Interviewer: The target is a DNA-binding response regulator from Pseudomonadota, with this sequence: MPDTLLLIEDDLPLAALTAEFLRSENFEVAIAHRGDVAVRMIDAVRPDLLVMDVMLPGMDGFSLCREIRSSYSGRILMMTALDEDVEQLMGFHVGADDFVVKPIDPLLLVARIRALLRRDVRRPRPGRVFDHTFGRFRLDLRARRAWLDDKAVAFSAAEFDLLAIFARHAGTPINRDQLLQNLRGVEYDGLNRSIDMRVSRLRKKLANLHCPVSIRTITTQGYLFAEISGEE

The starting binder is this nanobody: QVQLQESGGGLVQAGGSLRLSCAASGSISSNVLVGWYRQAPGKQRELVAVIYKDIPVAADSVKGRFTISRDNAKNTVYLQMDSLRPEDTAVYYCNAKIILYGPRNYWGQGTQVTVSS

Where does it sit?

Designer: On a mostly helical surface, where target Phe62, Val86, Leu89 and Met90 form a hydrophobic patch bordered by charged residues. Both chains are numbered sequentially, without an antibody scheme. Every structure and binding outcome here is computed, not measured.

Interviewer: What happens with K53Q/I55F/I99V/L100W?

Designer: Binder Lys53 forms a salt bridge with target Asp60, and Ile55 rests against target Arg66, Met90 and Val94. Binder Ile99 and Leu100 both meet target Met55. The mutant is predicted to bind worse. It has no reliable pose, so losing the salt bridge is only one possible cause.

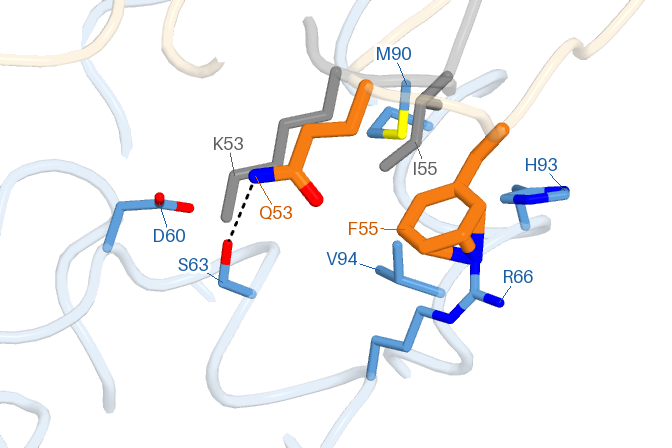
I55F and K53Q near target Asp60, Arg66 and Met90, with old side chains gray, new ones orange and target residues blue. Only one of the repeated predictions is pictured each time, with dashes for its possible hydrogen bonds; some don't hold up in repeat predictions, and the text doesn't count them.

Interviewer: And I99L alone?

Designer: Binder Ile99, in CDR3, contacts target Val54, Met55 and Phe62. The calculation disfavors the swap and yields no trustworthy placement. Leucine's different branching may fit poorly in this version of the loop.

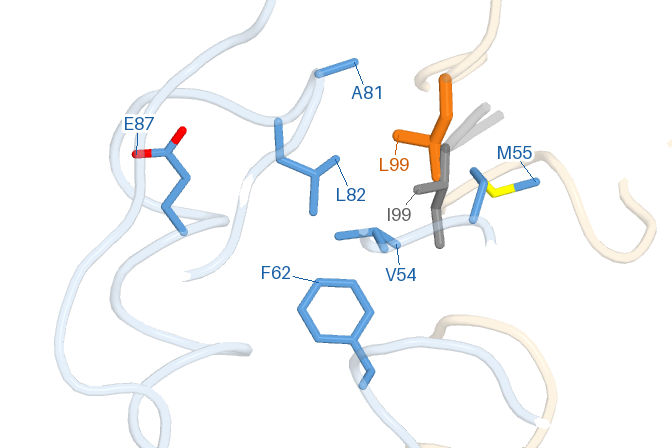
I99L beside target Val54, Met55 and Phe62.

Interviewer: What about I51T/A59L, in CDR2?

Designer: Binder Ile51 and Ala59 only graze target Met90 and Leu89, respectively. The pair is predicted to diminish binding, and without a dependable pose, the contacts don't explain why. The start remains the running best.

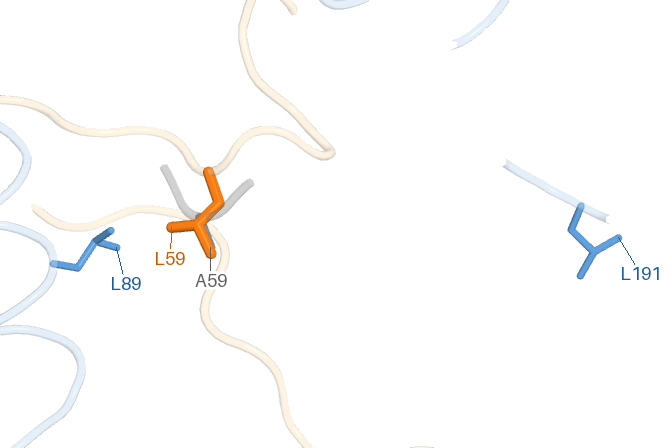
A59L with target Leu89 and Leu191.

Interviewer: How does I55M fare?

Designer: Binder Ile55, in CDR2, lies against target Arg66, Met90 and Val94. This swap is predicted to boost binding and gives the new running best. Methionine keeps the same partners, so its flexible, unbranched chain may simply settle among them more comfortably.

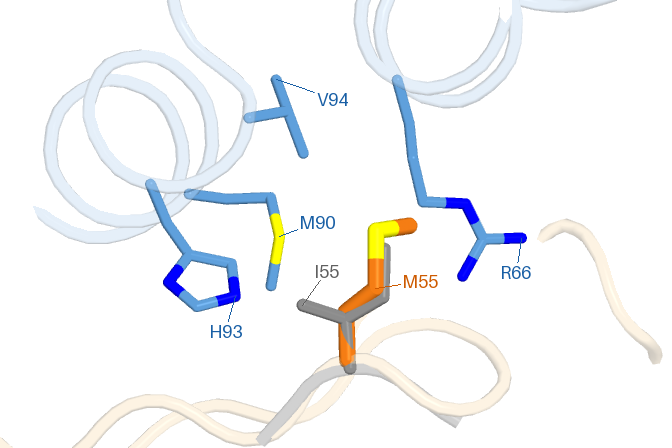
I55M near target Arg66, Met90 and Val94, with the old binder laid onto the new pose.

Interviewer: What does N31D/Y52F/D54L/P56V do?

Designer: Binder Tyr52 hydrogen-bonds to target Asp60, and Asp54 pairs with target Arg66. Binder Asn31 and Pro56 brush target Asp60 and His93, respectively. The mutant is expected to reduce affinity sharply, and cannot be placed with confidence. It removes the hydroxyl and the charge behind two polar links, a plausible cost, though no swap is isolated.

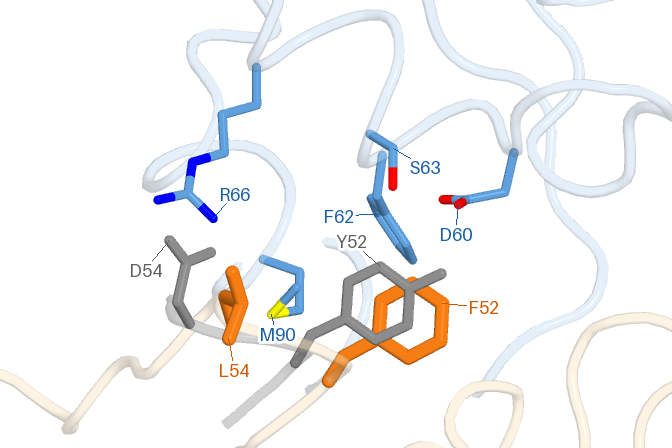
Y52F and D54L near target Asp60, Phe62 and Arg66.

Interviewer: And P56S/P103R?

Designer: Binder Pro56 skims target His93, while Pro103, in CDR3, sits against target Ala81 and Leu82. The pair is computed to be favorable and joins I55M in the running best. Binder Ser56 makes a backbone hydrogen bond to target His93, whereas Arg103 only grazes target Leu82. Replacing proline frees a backbone NH and loosens the chain, which may allow that bond, but either swap could be responsible.

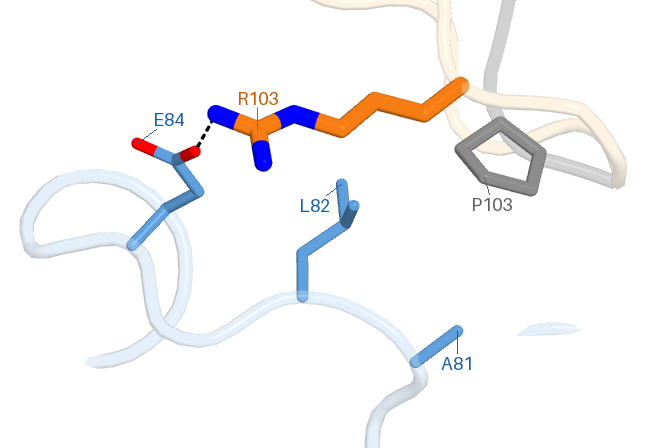
P103R beside target Ala81, Leu82 and Glu84.

Interviewer: What comes of G35F?

Designer: Binder Gly35, in CDR1, lightly touches target Val86. The mutant is predicted to bind far worse. No convincing pose emerges; perhaps a ring has no room where glycine has only a hydrogen.

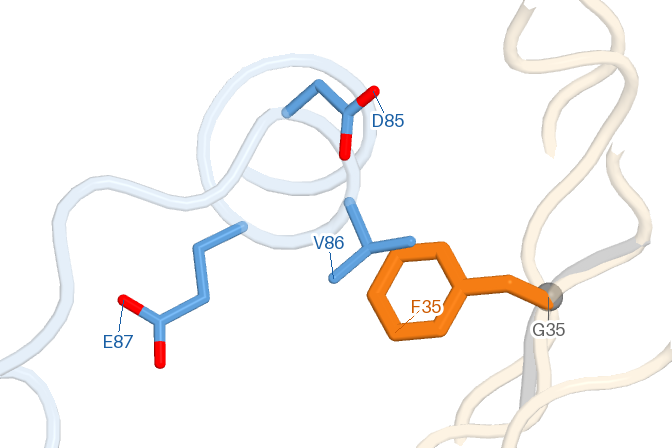
G35F near target Asp85, Val86 and Glu87, with the mutant laid onto the earlier pose.

Interviewer: How about G35R/I99V/L100R/Y101R?

Designer: Binder Gly35 lies near target Val86. Binder Ile99 contacts target Met55 and Phe62, and its neighbors Leu100 and Tyr101 brush that methionine. The calculation strongly disfavors the set and leaves its placement uncertain. Three bulky, charged arginines probably suit these hydrophobic surroundings poorly.

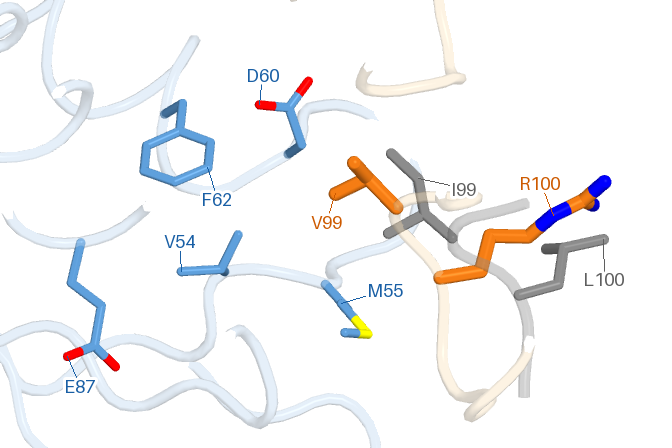
I99V and L100R near target Val54, Met55 and Phe62.

Interviewer: What about K97Y?

Designer: Binder Lys97, in CDR3, forms a salt bridge with target Glu84. The swap is expected to enhance affinity and is carried forward. Tyrosine lies against target Leu82, Glu84, Val86 and Glu87, hydrogen-bonding to Glu87. Binder Leu100 and Arg103 gain packing against target Met55 and Ala81, respectively, while framework Tyr37 loses its hydrogen bond to target Asp85. The broader contact seems to outweigh the lost polar links.

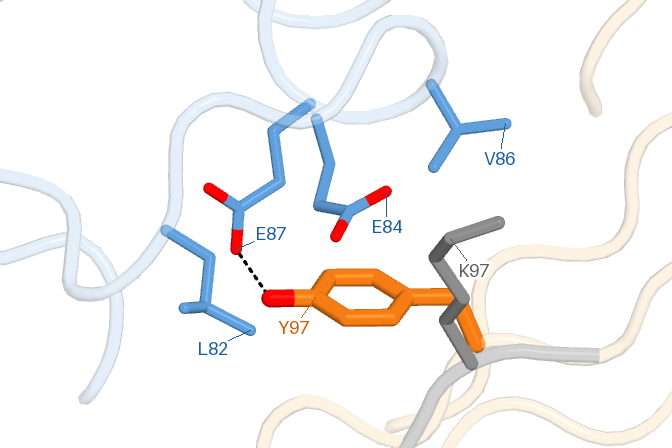
K97Y among target Leu82, Glu84, Val86 and Glu87.

Interviewer: And S56A/Y97K/R103L/N105S?

Designer: Binder Tyr97 has those contacts, Ser56 bonds to target His93, Arg103 meets target Ala81 and Leu82, and Asn105 skims target Glu84. This mutant is computed to be unfavorable. Binder Ala56 loses the bond, Lys97 only grazes target Leu82 and Asp83, Leu103 retains target Leu82, and Ser105 has no steady partner. Binder Leu33 also loses packing. Those losses probably outweigh the contacts gained by binder Lys53 and Ile99.

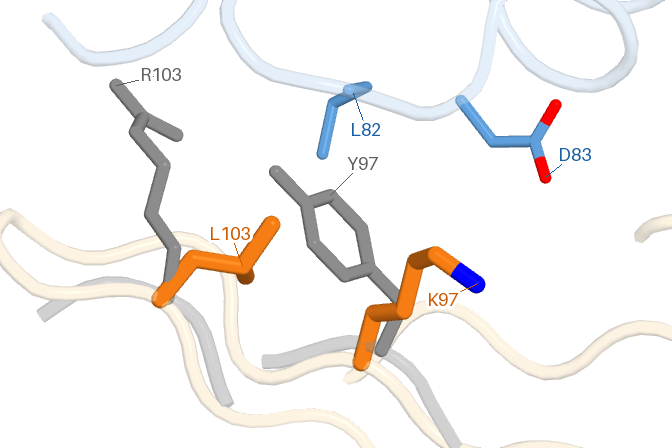
Y97K and R103L near target Leu82 and Asp83, with the old binder laid onto the new pose.

Interviewer: What happens with Y52T/K53Q/M55W/R103Q?

Designer: Binder Tyr52 and Lys53 both hold target Asp60. Binder Met55 meets target Phe62, Arg66 and Met90, and Arg103 meets target Ala81 and Leu82. The set is predicted to diminish binding greatly. With no credible pose, I can only suspect a weakened hold on target Asp60 and crowding by tryptophan.

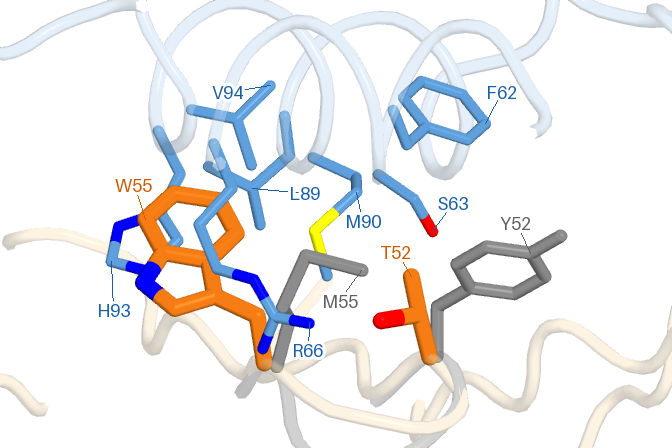
M55W and Y52T near target Phe62, Arg66 and Met90, with the mutant laid onto the earlier pose.

Interviewer: How does V50L/S56G/Y97F/R103A fare?

Designer: Binder Val50 nestles against target Val86, Leu89 and Met90. Binder Ser56 and Tyr97 bond to target His93 and Glu87, respectively, and Arg103 rests on target Ala81 and Leu82. The mutant is strongly disfavored by the calculation, and its pose is unresolved. Leucine may crowd the patch, glycine may slacken the loop, and the other swaps remove contacting atoms, but their effects can't be separated.

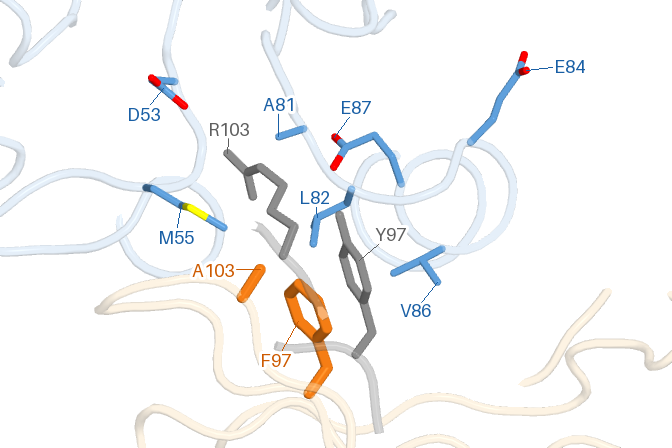
Y97F and R103A near target Ala81, Leu82 and Glu87.

Interviewer: And V50Y/Y52W/N95R/R103N?

Designer: Binder Val50 and Tyr52 cover the hydrophobic patch, Asn95 brushes target Val86, and Arg103 contacts target Ala81 and Leu82. This one is predicted to bind much worse, with no reliable arrangement. Enlarging three side chains around the patch may overfill the interface.

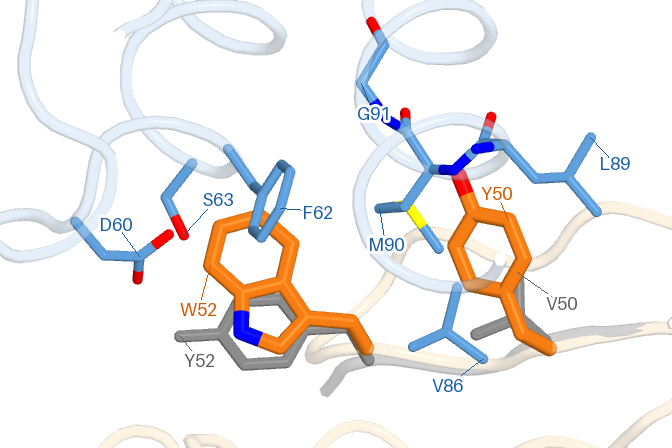
Y52W and V50Y near target Phe62, Leu89 and Met90, with the mutant laid onto the earlier pose.

Interviewer: What does Y52M do?

Designer: Binder Tyr52 hydrogen-bonds to target Asp60 and lies against it, Phe62 and Met90. The swap is expected to reduce affinity. Methionine still touches target Asp60 and Phe62 but loses the hydrogen bond and the Met90 contact. A new bond from binder Lys53 to target Ser63 apparently doesn't compensate.

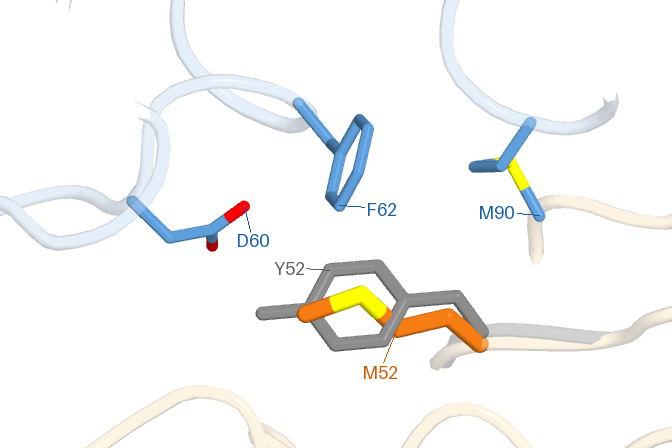
Y52M beside target Asp60, Phe62 and Met90, with the old binder laid onto the new pose.

Interviewer: What about I28L/Y97M/I99L/L100S?

Designer: Binder Ile28 has no steady target contact, and Tyr97 spans target Leu82, Glu84, Val86 and Glu87. Binder Ile99 now only skims target Val54, Met55, Phe62 and Glu87, while Leu100 leans on target Met55. The mutant is predicted to bind better and becomes the running best.

Binder Leu99 sits snugly against target Val54, Met55 and Phe62. Binder Met97 keeps target Glu84, Val86 and Glu87, without the hydrogen bond. Binder Ser100 grazes target Met55, and Leu28 still lacks a partner. Closer packing at 99 may help, but I99L alone is disfavored in the starting design, so its effect may depend on its neighbors, or the other swaps may supply the gain.

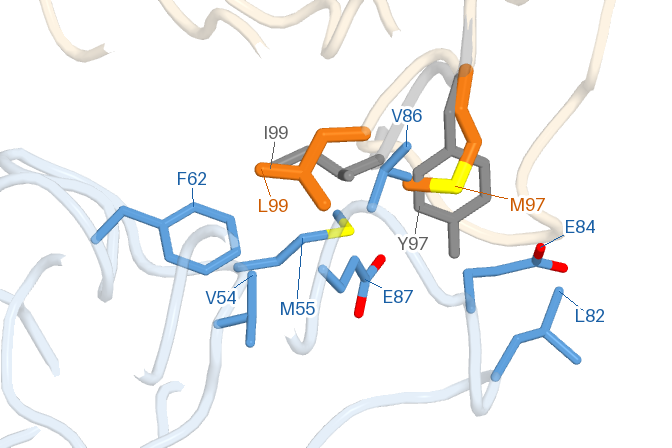
Y97M and I99L near target Met55, Phe62, Val86 and Glu87.

Interviewer: And Y52W alone?

Designer: Binder Tyr52 still bonds to target Asp60 and touches target Phe62. The swap is computed to be highly unfavorable, and no dependable pose results. Tryptophan is larger and lacks the hydroxyl, so being aromatic seems insufficient here.

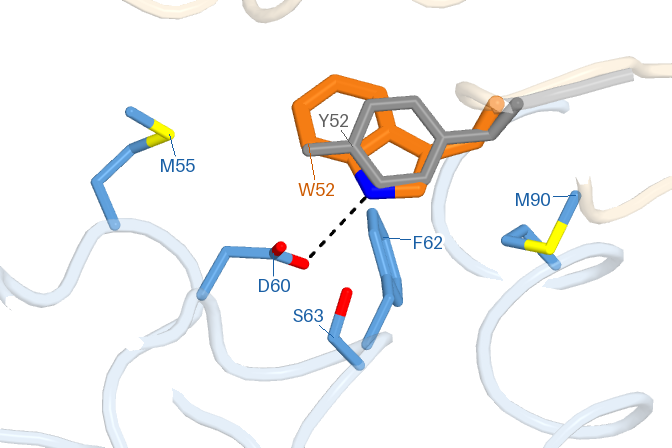
Y52W near target Asp60, Phe62 and Met90.

Interviewer: How about I51K/S56T?

Designer: Binder Ile51 brushes target Met90, and Ser56 makes its backbone bond to target His93. The pair is expected to reduce affinity greatly, and the placement is uncertain. A charge at 51 or branching at 56 might distort CDR2, but the contacts don't settle it.

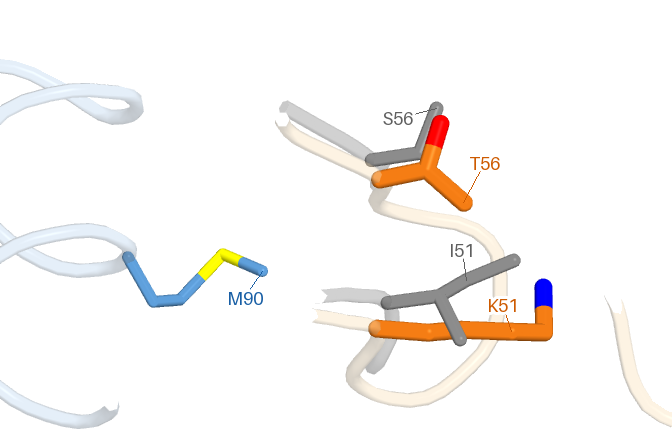
S56T and I51K with target Met90.

Interviewer: Which design is best overall?

Designer: The one carrying I28L/I55M/P56S/K97M/I99L/L100S/P103R. It is predicted to bind far better than the start, with moderate confidence in the modeled interface. Its sequence is: QVQLQESGGGLVQAGGSLRLSCAASGSLSSNVLVGWYRQAPGKQRELVAVIYKDMSVAADSVKGRFTISRDNAKNTVYLQMDSLRPEDTAVYYCNAMILSYGRRNYWGQGTQVTVSS

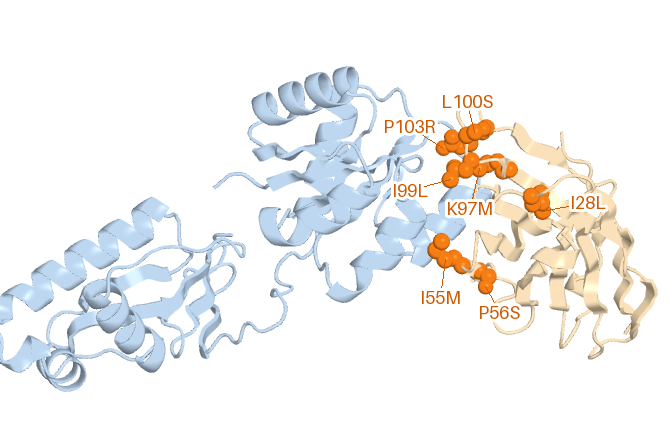
The final complex, with the target pale blue, the binder pale orange and side chains that differ from the start as orange spheres.

Interviewer: What does this target want from a binder?

Designer: The predictions favor a hydrophobic center with polar links around it. Binder Leu33, Tyr37, Leu47, Val50 and Val57 cover the patch around target Val86, Leu89 and Met90. Flexible methionine suits binder position 55, tyrosine or methionine at 97 reaches target Val86 and Glu87, and an aliphatic side chain at 99 meets target Val54, Met55 and Phe62.

At the rim, the predictions favor keeping binder Tyr52, whose ring packs while it hydrogen-bonds to target Asp60. Binder Lys53 and Asp54 complement target Asp60 and Arg66, and Ser56 offers its backbone to target His93. In the final model, binder Arg103 bonds to target Thr80 and forms a salt bridge with target Glu87, though no mutant isolates its contribution.

The calculation disfavors every mutant that replaces binder Tyr52, enlarges Gly35 or Val50, makes Ile51 polar, or removes the charge at 53 or 54. Only the warnings at 35 and 52 rest on single swaps, so the others are less certain.